The target is a cold-shock protein from Pseudomonadota.

Target sequence: MSTGIVKWFNSTKGYGFIQPDDGSADVFLHISAVERAGMSNIGEGKKVSFDVERGRTGKTAAVNLTAL

Starting nanobody, numbered sequentially rather than by an antibody scheme: QVQLVESGGGLVQAGGSLRLSCAASGSLAGIDFLGWYRQAPGKQRELVAVIYDSGSKIYADSVEGRSTISSDNAKNTVYLQLSSLKPEDTAVYYCNALRLPSPRSRNPADYWGQGTQVTVSS

In silico complex, binder last:
């Protein structure tokens, strides 16, 4: 479980990035994770907790999003 | 590069079913998200369903329990099965493929099909 702040989110494209609090690399945020979390608005500065899910290519995306 | 072509749309009575197909030209290798979006007249485009490369599938609340997304990697095709269709499901349905950033490409790359019309009569 990690925490961070939404760096930006483009609702038209359906994705953005989270800047982790620990200073690690930005984490990709897909609109599906936002919708699964039941969040109605997500944008720059929103504080969140999240887990990181790794795909078969080794690339990662945020999952299990929760507003803080 | 990837070109996406949707098919399977049409006119259907409420309560009916449709299976949408999205054929990709070129390889889906390196594609991290495959999904379906829809846009009704006068509304913003919205997520319907998506498959992440991990195998995770996520559905919008409006279609959960009434839709199934799947893929056939050998055919470079993604499918959306819609059932118990309602007039509010009327929209143009778009296939989308998304490649996440890598060391050689720092921005995501997204690919969209031209859409297929689904019309549900009451």
């Amino acid at each position: 479980m990690s925490t961070g702040i939404v760096k930006w989110f483009n609702s038209t494209k359906g994705y953005g990035f989270i800047q982790p609090d620990d200073g690690s690399a930005d984490v990709f945020l897909h609109i599906s994770a936002v919708e699964r979390a039941g969040m109605s608005n997500i944008g720059e500065g929103k504080k969140v907790s999240f887990d990181v899910e790794r795909g078969r290519t080794g690339k990662t995306a945020a999952v299990n999003l929760t507003a803080l | 590069q990837v070109q996406l072509v949707e098919s399977g749309g049409g006119l259907v009575q409420a309560g009916g079913s449709l299976r949408l197909s999205c054929a990709a030209s070129g390889s889906l290798a390196g594609i991290d998200f495959l999904g379906w979006y829809r846009q009704a007249p006068g509304k913003q485009r919205e997520l319907v369903a998506v498959i992440y490369d991990s195998g995770s599938k996520i559905y919008a609340d409006s279609v959960e329990g009434r839709s199934t997304i799947s893929s056939d990697n050998a055919k470079n095709t993604v499918y959306l099965q819609l059932s118990s269709l309602k007039p509010e499901d009327t929209a143009v349905y778009y296939c989308n493929a998304l490649r996440l950033p890598s060391p050689r490409s720092r921005n995501p790359a997204d690919y969209w099909g031209q859409g297929t019309q689904v019309t549900v009569s009451s």

All structures and binding effects described here are computed, and none has been measured.

## Round 1: S54D

Ser54, in CDR2 of the binder, hydrogen-bonds to and rests against the target's Glu53. With S54D, the design ranks far worse than the starting sequence, which remains the reference. No reliable pose emerges. The likely cause is that a carboxylate facing a glutamate trades a hydrogen bond for charge repulsion.

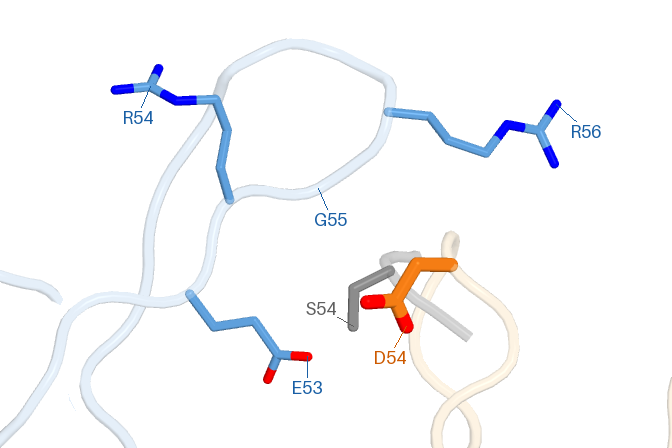
S54D laid onto the reference pose near target Glu53 and Arg54, with the old side chain gray, the new one orange and target residues blue. Only one of the repeated predictions is pictured each time, with dashes for its possible hydrogen bonds; a bond that most other predictions lack is treated as absent in the text.

## Round 2: L98T

L98T replaces a CDR3 leucine lying against the target's Tyr15 and Phe28. Predicted binding is greatly reduced. Thr98 only grazes target His30, and the binder's Pro108 loses target Phe17. Threonine is probably too short and polar to cover this aromatic patch, and a new salt bridge from binder Asp61 to target Arg36 does not compensate.

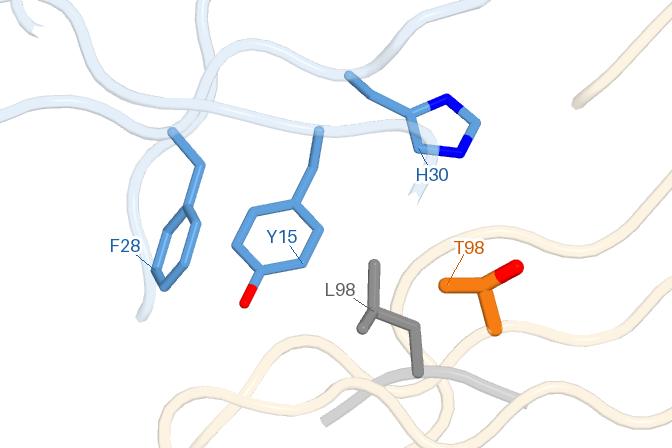
L98T with target Tyr15, Phe28 and His30.

## Round 3: L98Y/L100N

This pair changes Leu98, on the target's Tyr15 and Phe28, and Leu100, which packs against target Phe28 and Lys59 and bonds to that lysine through its backbone. The variant is a far poorer predicted binder. It has no dependable pose. Tyrosine may crowd the patch, or asparagine may leave it uncovered, but the effects cannot be separated.

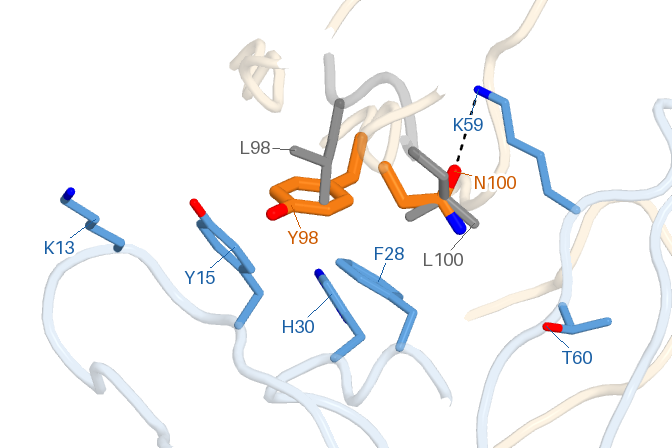
L98Y/L100N with target Tyr15, Phe28, His30 and Lys59.

## Round 4: D53S

The binder's Asp53, in CDR2, sits against target Gly55 and Arg56 and hydrogen-bonds to the backbone of Arg56 and Thr57. D53S ranks better and becomes the reference. Ser53 packs against Arg56 and bonds to its backbone through both side chain and main chain. The binder's Asp32 and Tyr52 also settle against target Thr57 and Gly55, respectively. A small hydroxyl side chain seems to let the two backbones approach more closely.

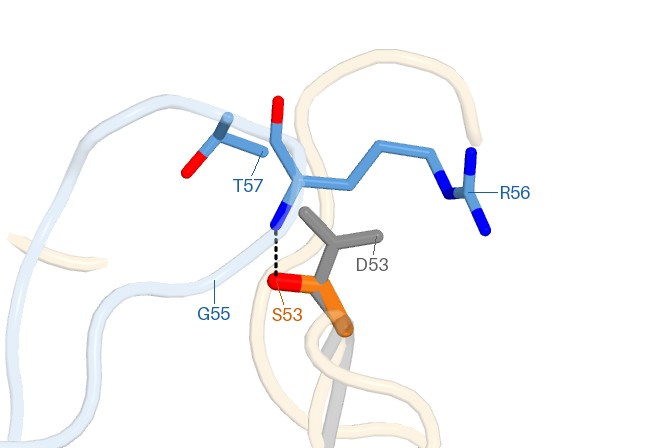
D53S with target Gly55, Arg56 and Thr57.

## Round 5: S54Q/L100R

These replacements remove the binder serine bonded to target Glu53 and the leucine lying on target Phe28 and Lys59. Together they are predicted to be strongly deleterious. The pose shifts, Gln54 finds no lasting partner, and binder Ser53 loses its bonds to target Arg56. Arg100 keeps the packing and bonds to the backbone of target Thr60, but brings a positive charge close to Lys59. Either that repulsion or the lost serine bond could be responsible.

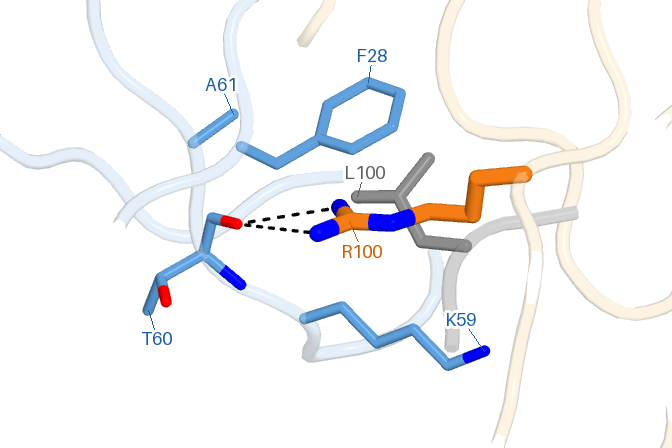
L100R with target Phe28, Lys59 and Thr60.

## Round 6: I31T/S56P

The binder's Ile31, in CDR1, only brushes target Thr57, while its Ser56, in CDR2, hydrogen-bonds to target Glu53. I31T/S56P is computed to be unfavorable. Thr31 remains peripheral, Pro56 hardly reaches Glu53, and binder Tyr52 also loses its hold on that glutamate. Proline, which cannot donate a hydrogen bond and constrains the loop, is the likelier cause, though it is not tested alone.

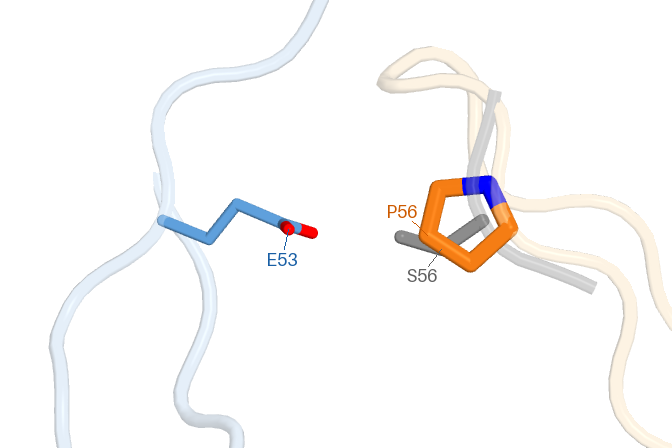
S56P with target Glu53.

## Round 7: Y52F

Y52F removes the hydroxyl from a CDR2 tyrosine that packs against target Glu53, Arg54, Gly55 and Ala61 and hydrogen-bonds to the backbone of Glu53, Gly55, Lys59 and Ala61. The design ranks far worse. Its placement on the target becomes uncertain, suggesting that this particular reference depends on the hydroxyl to hold its pose.

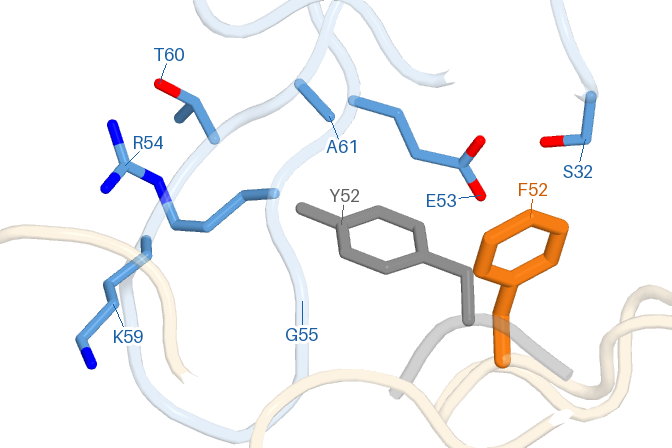
Y52F laid onto the reference pose, with target Glu53, Arg54, Gly55, Lys59 and Ala61.

## Round 8: S53V

The binder's Ser53 lies against target Arg56 and bonds to its backbone. Predicted binding is reduced by S53V. Val53 packs on target Gly55 instead, and binder Tyr52 exchanges its backbone partners Glu53 and Gly55 for target Ser32 and Ala33. A branched side chain with no hydroxyl apparently cannot sustain the close polar fit.

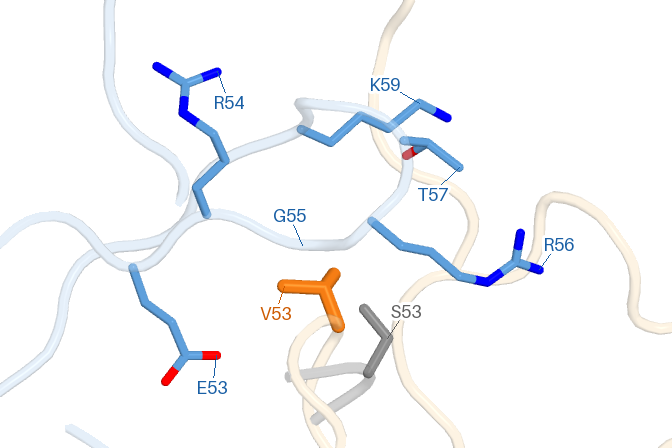
S53V with target Gly55, Arg56 and Thr57.

## Round 9: S102E

Ser102, in CDR3, makes only glancing contact with target Lys59. S102E is predicted to be neutral and is not kept. Glu102 forms a salt bridge with the lysine, but an exposed ion pair may gain little over contact with water.

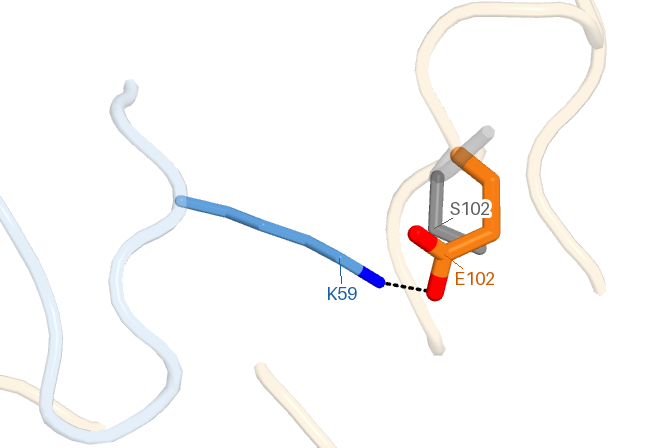
S102E with target Lys59.

## Round 10: V50Y

V50Y enlarges a CDR2 valine that rests on the target's His30. The result is a poorer predicted binder. Tyr50 still packs on His30, but the binder's framework Tyr37 loses its hydrogen bond to that histidine. The larger ring probably disturbs the fit around it.

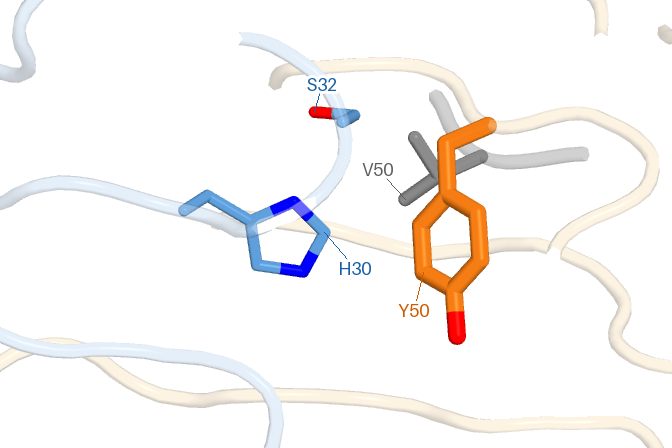
V50Y with target His30 and Ser32.

## Round 11: S54D/S102R

Here the binder's Ser54, bonded to target Glu53, changes along with Ser102, at the fringe of target Lys59. The combination is computed to be highly unfavorable. In a shifted pose, Asp54 has no stable contact, Arg102 just reaches target Thr57, and binder Asp32 lets go of that threonine. S54D alone ranks far worse in round 1, so it could account for the loss, leaving the arginine's effect unknown.

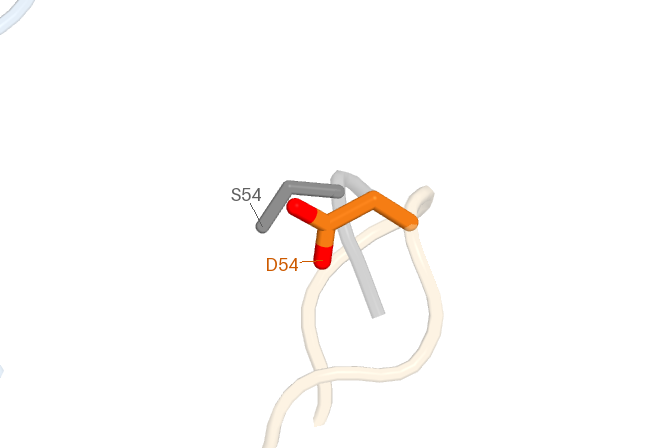
S54D with the old binder laid onto the new pose, and no target residue near enough to draw.

## Round 12: I31V

I31V shortens the CDR1 isoleucine that skims target Thr57. Predicted binding is essentially unchanged, and the reference stands. Val31 is just as marginal, which suggests that this side chain contributes little.

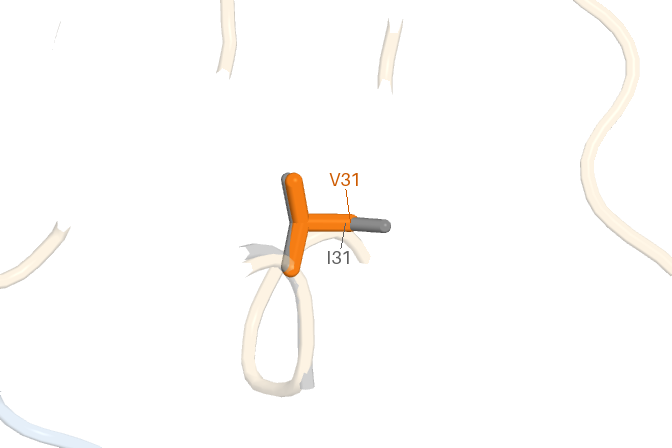
I31V, with no target residue near enough to draw.

## Round 13: K57T

The binder's Lys57, in CDR2, has only a faint contact with target Arg36. K57T ranks about the same and is set aside. Threonine is equally remote, so the lysine's charge was probably too far away to cost much.

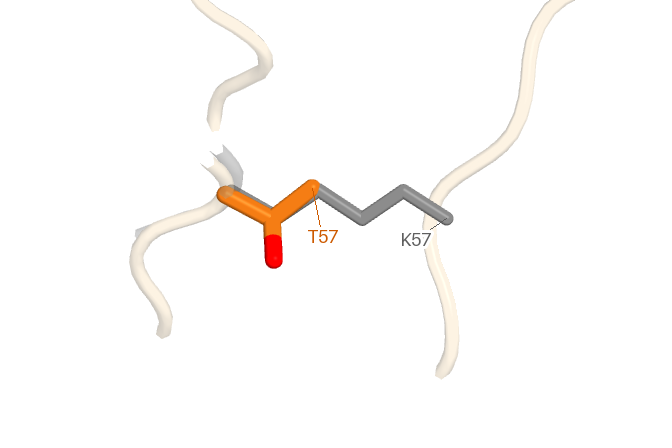
K57T, with no target residue near enough to draw.

## Round 14: I58F/L98I

The binder's Ile58, in CDR2, packs against Ser32 and Arg36 of the target's helix, and Leu98 against target Tyr15 and Phe28. I58F/L98I is a better predicted binder and takes over as the reference. Both new residues keep the same partners. The binder's Leu47 gains packing on target His30 and its Asp110 on target Lys13, while Tyr37 loses its bond to His30. Binder Tyr52 moves off the Glu53 backbone and bonds to target Ser32. Phenylalanine may cover the helix more broadly, and isoleucine preserves aliphatic cover of the aromatic patch, but neither can be credited alone.

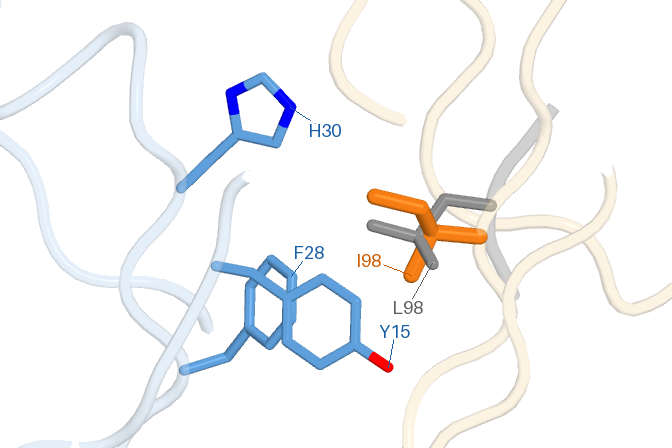
L98I with target Tyr15, Phe28 and His30.

## Round 15: P101V

Pro101, in CDR3, lies against the target's Phe17. P101V leaves predicted binding about level and is not carried forward. Val101 leaves Phe17 and barely meets target Lys59. Gains elsewhere, such as binder Pro108 packing on target Phe28, may offset this and the loss of binder Asp32's salt bridge to Lys59.

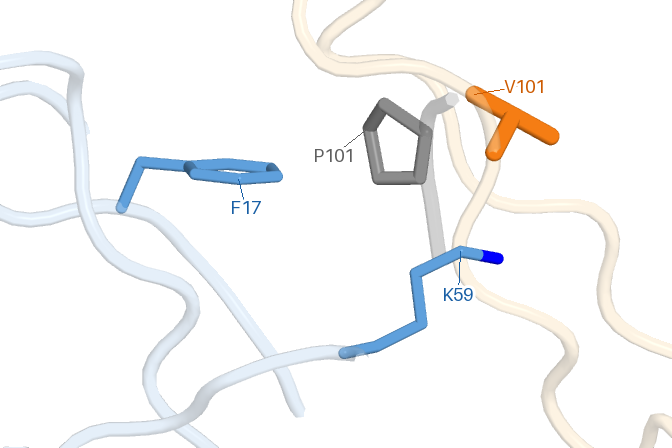
P101V with target Phe17 and Lys59.

## Round 16: Y52F

Y52F now acts on a reference in which the binder's Tyr52 hydrogen-bonds to target Ser32. The replacement is predicted to be beneficial, giving a new reference. Phe52 packs against target Glu53, Arg54, Gly55 and Ala61, and binder Ser53 regains a bond to the Arg56 backbone. This reverses round 7, and the backgrounds differ only by I58F/L98I. With the tyrosine's backbone bonds already gone, dropping the hydroxyl plausibly costs little and lets the ring return to its earlier site.

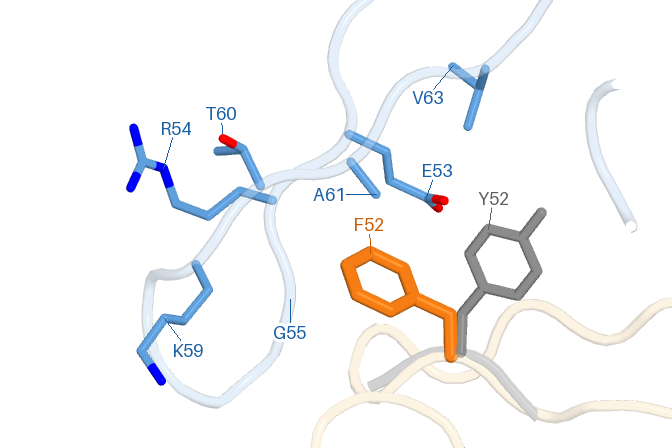
Y52F with target Glu53, Arg54, Gly55 and Ala61.

## Round 17: P108I

Pro108, in CDR3, spans the target's Tyr15, Phe17 and Phe28. P108I is computed to be neutral, so proline stays. Ile108 covers the same rings, although binder Asp110 loses its salt bridge to target Lys13. Nonpolar contact seems to matter more here than proline's rigidity.

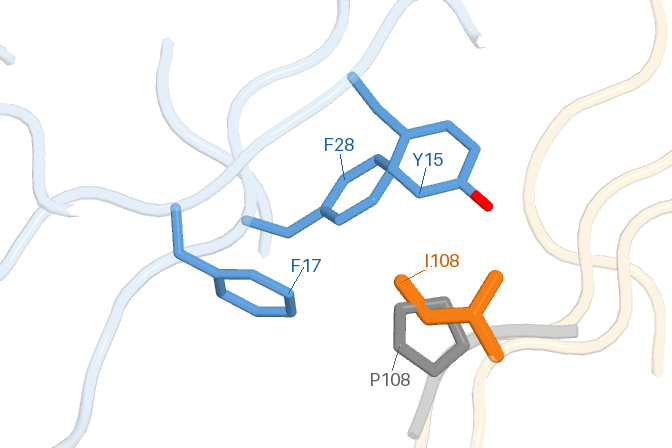
P108I with target Tyr15, Phe17 and Phe28.

## Round 18: V50I/P108K

This round alters the binder's Val50, on target His30, and Pro108, on target Tyr15, Phe17 and Phe28. Predicted binding is sharply reduced. No trustworthy pose is found. Lysine would put a charge on the aromatic patch near target Lys13, a plausible cause, but added bulk at position 50 may also contribute.

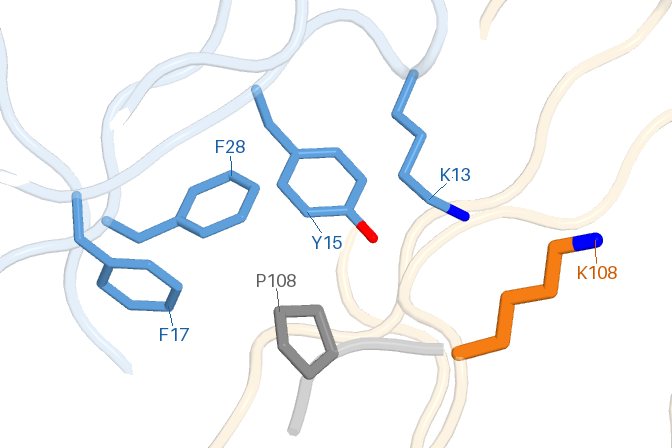
P108K laid onto the reference pose, with target Lys13, Tyr15, Phe17 and Phe28.

## Round 19: F33Y/I98F

The binder's Phe33, in CDR1, packs against target Phe28, His30 and Ala61, and Ile98 against target Tyr15 and Phe28. F33Y/I98F ranks far worse. Tyr33 loses Ala61, and although Phe98 keeps its partners, binder Asp110 loses its bonds to target Lys13 and Tyr15. Extra bulk from either replacement may distort the fit over the aromatic patch.

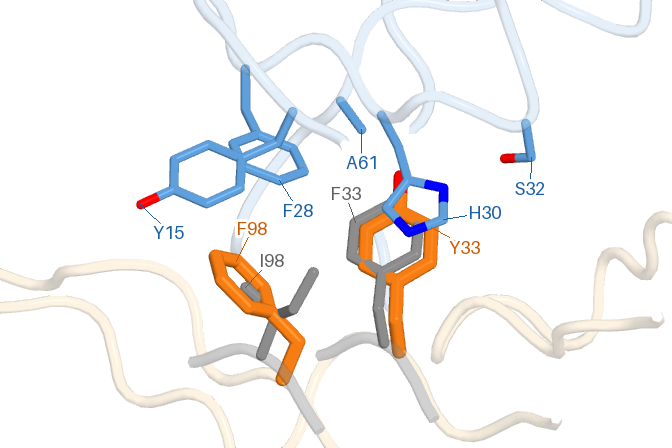
F33Y/I98F with target Tyr15, Phe28, His30 and Ala61.

## The resulting design

The best design is that of round 16, carrying Y52F/D53S/I58F/L98I. It ranks far better than the start and has a confidently predicted interface.

Final sequence: QVQLVESGGGLVQAGGSLRLSCAASGSLAGIDFLGWYRQAPGKQRELVAVIFSSGSKFYADSVEGRSTISSDNAKNTVYLQLSSLKPEDTAVYYCNAIRLPSPRSRNPADYWGQGTQVTVSS

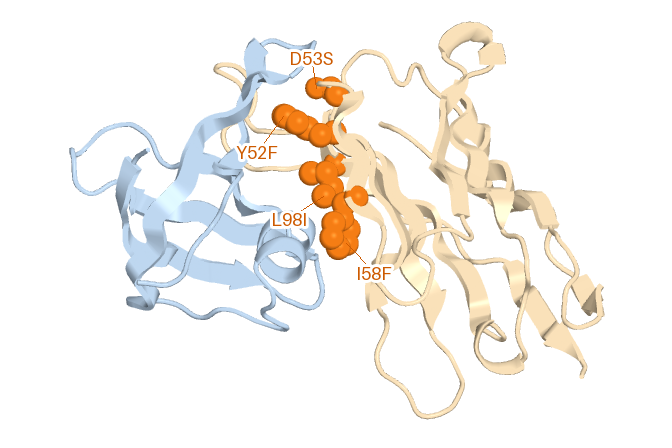
The final complex, with the target pale blue, the binder pale orange and side chains that differ from the start as orange spheres.

## What the target wants

The predictions favor close nonpolar cover of the target's Tyr15, Phe17, Phe28 and His30, supplied by the binder's Phe33, Leu47, Val50, Ile98, Leu100, Pro101 and Pro108. Position 98 does best with leucine or isoleucine, position 108 accepts proline or isoleucine, and position 101 tolerates valine. Variants that put polar, charged or larger aromatic side chains on this surface rank worse, though most carry paired replacements.

Along the target's Glu53 to Arg56, the predictions favor small hydrogen-bonding residues: binder Ser53 for the Arg56 backbone, and Ser54 and Ser56 for Glu53. Position 52 carries an aromatic ring, with phenylalanine preferred only once I58F/L98I is in place, and Phe58 covers the target's helix. At the edges, binder Asp32 and Asp110 pair with target Lys59 and Lys13, while the replacements tried alone at binder positions 31, 57 and 102 make little difference.

The computed results argue against an acid at binder position 54, valine at 53, tyrosine at 50 and threonine at 98. Less certainly, they also disfavor proline at 56 and positive charges facing the target's lysines.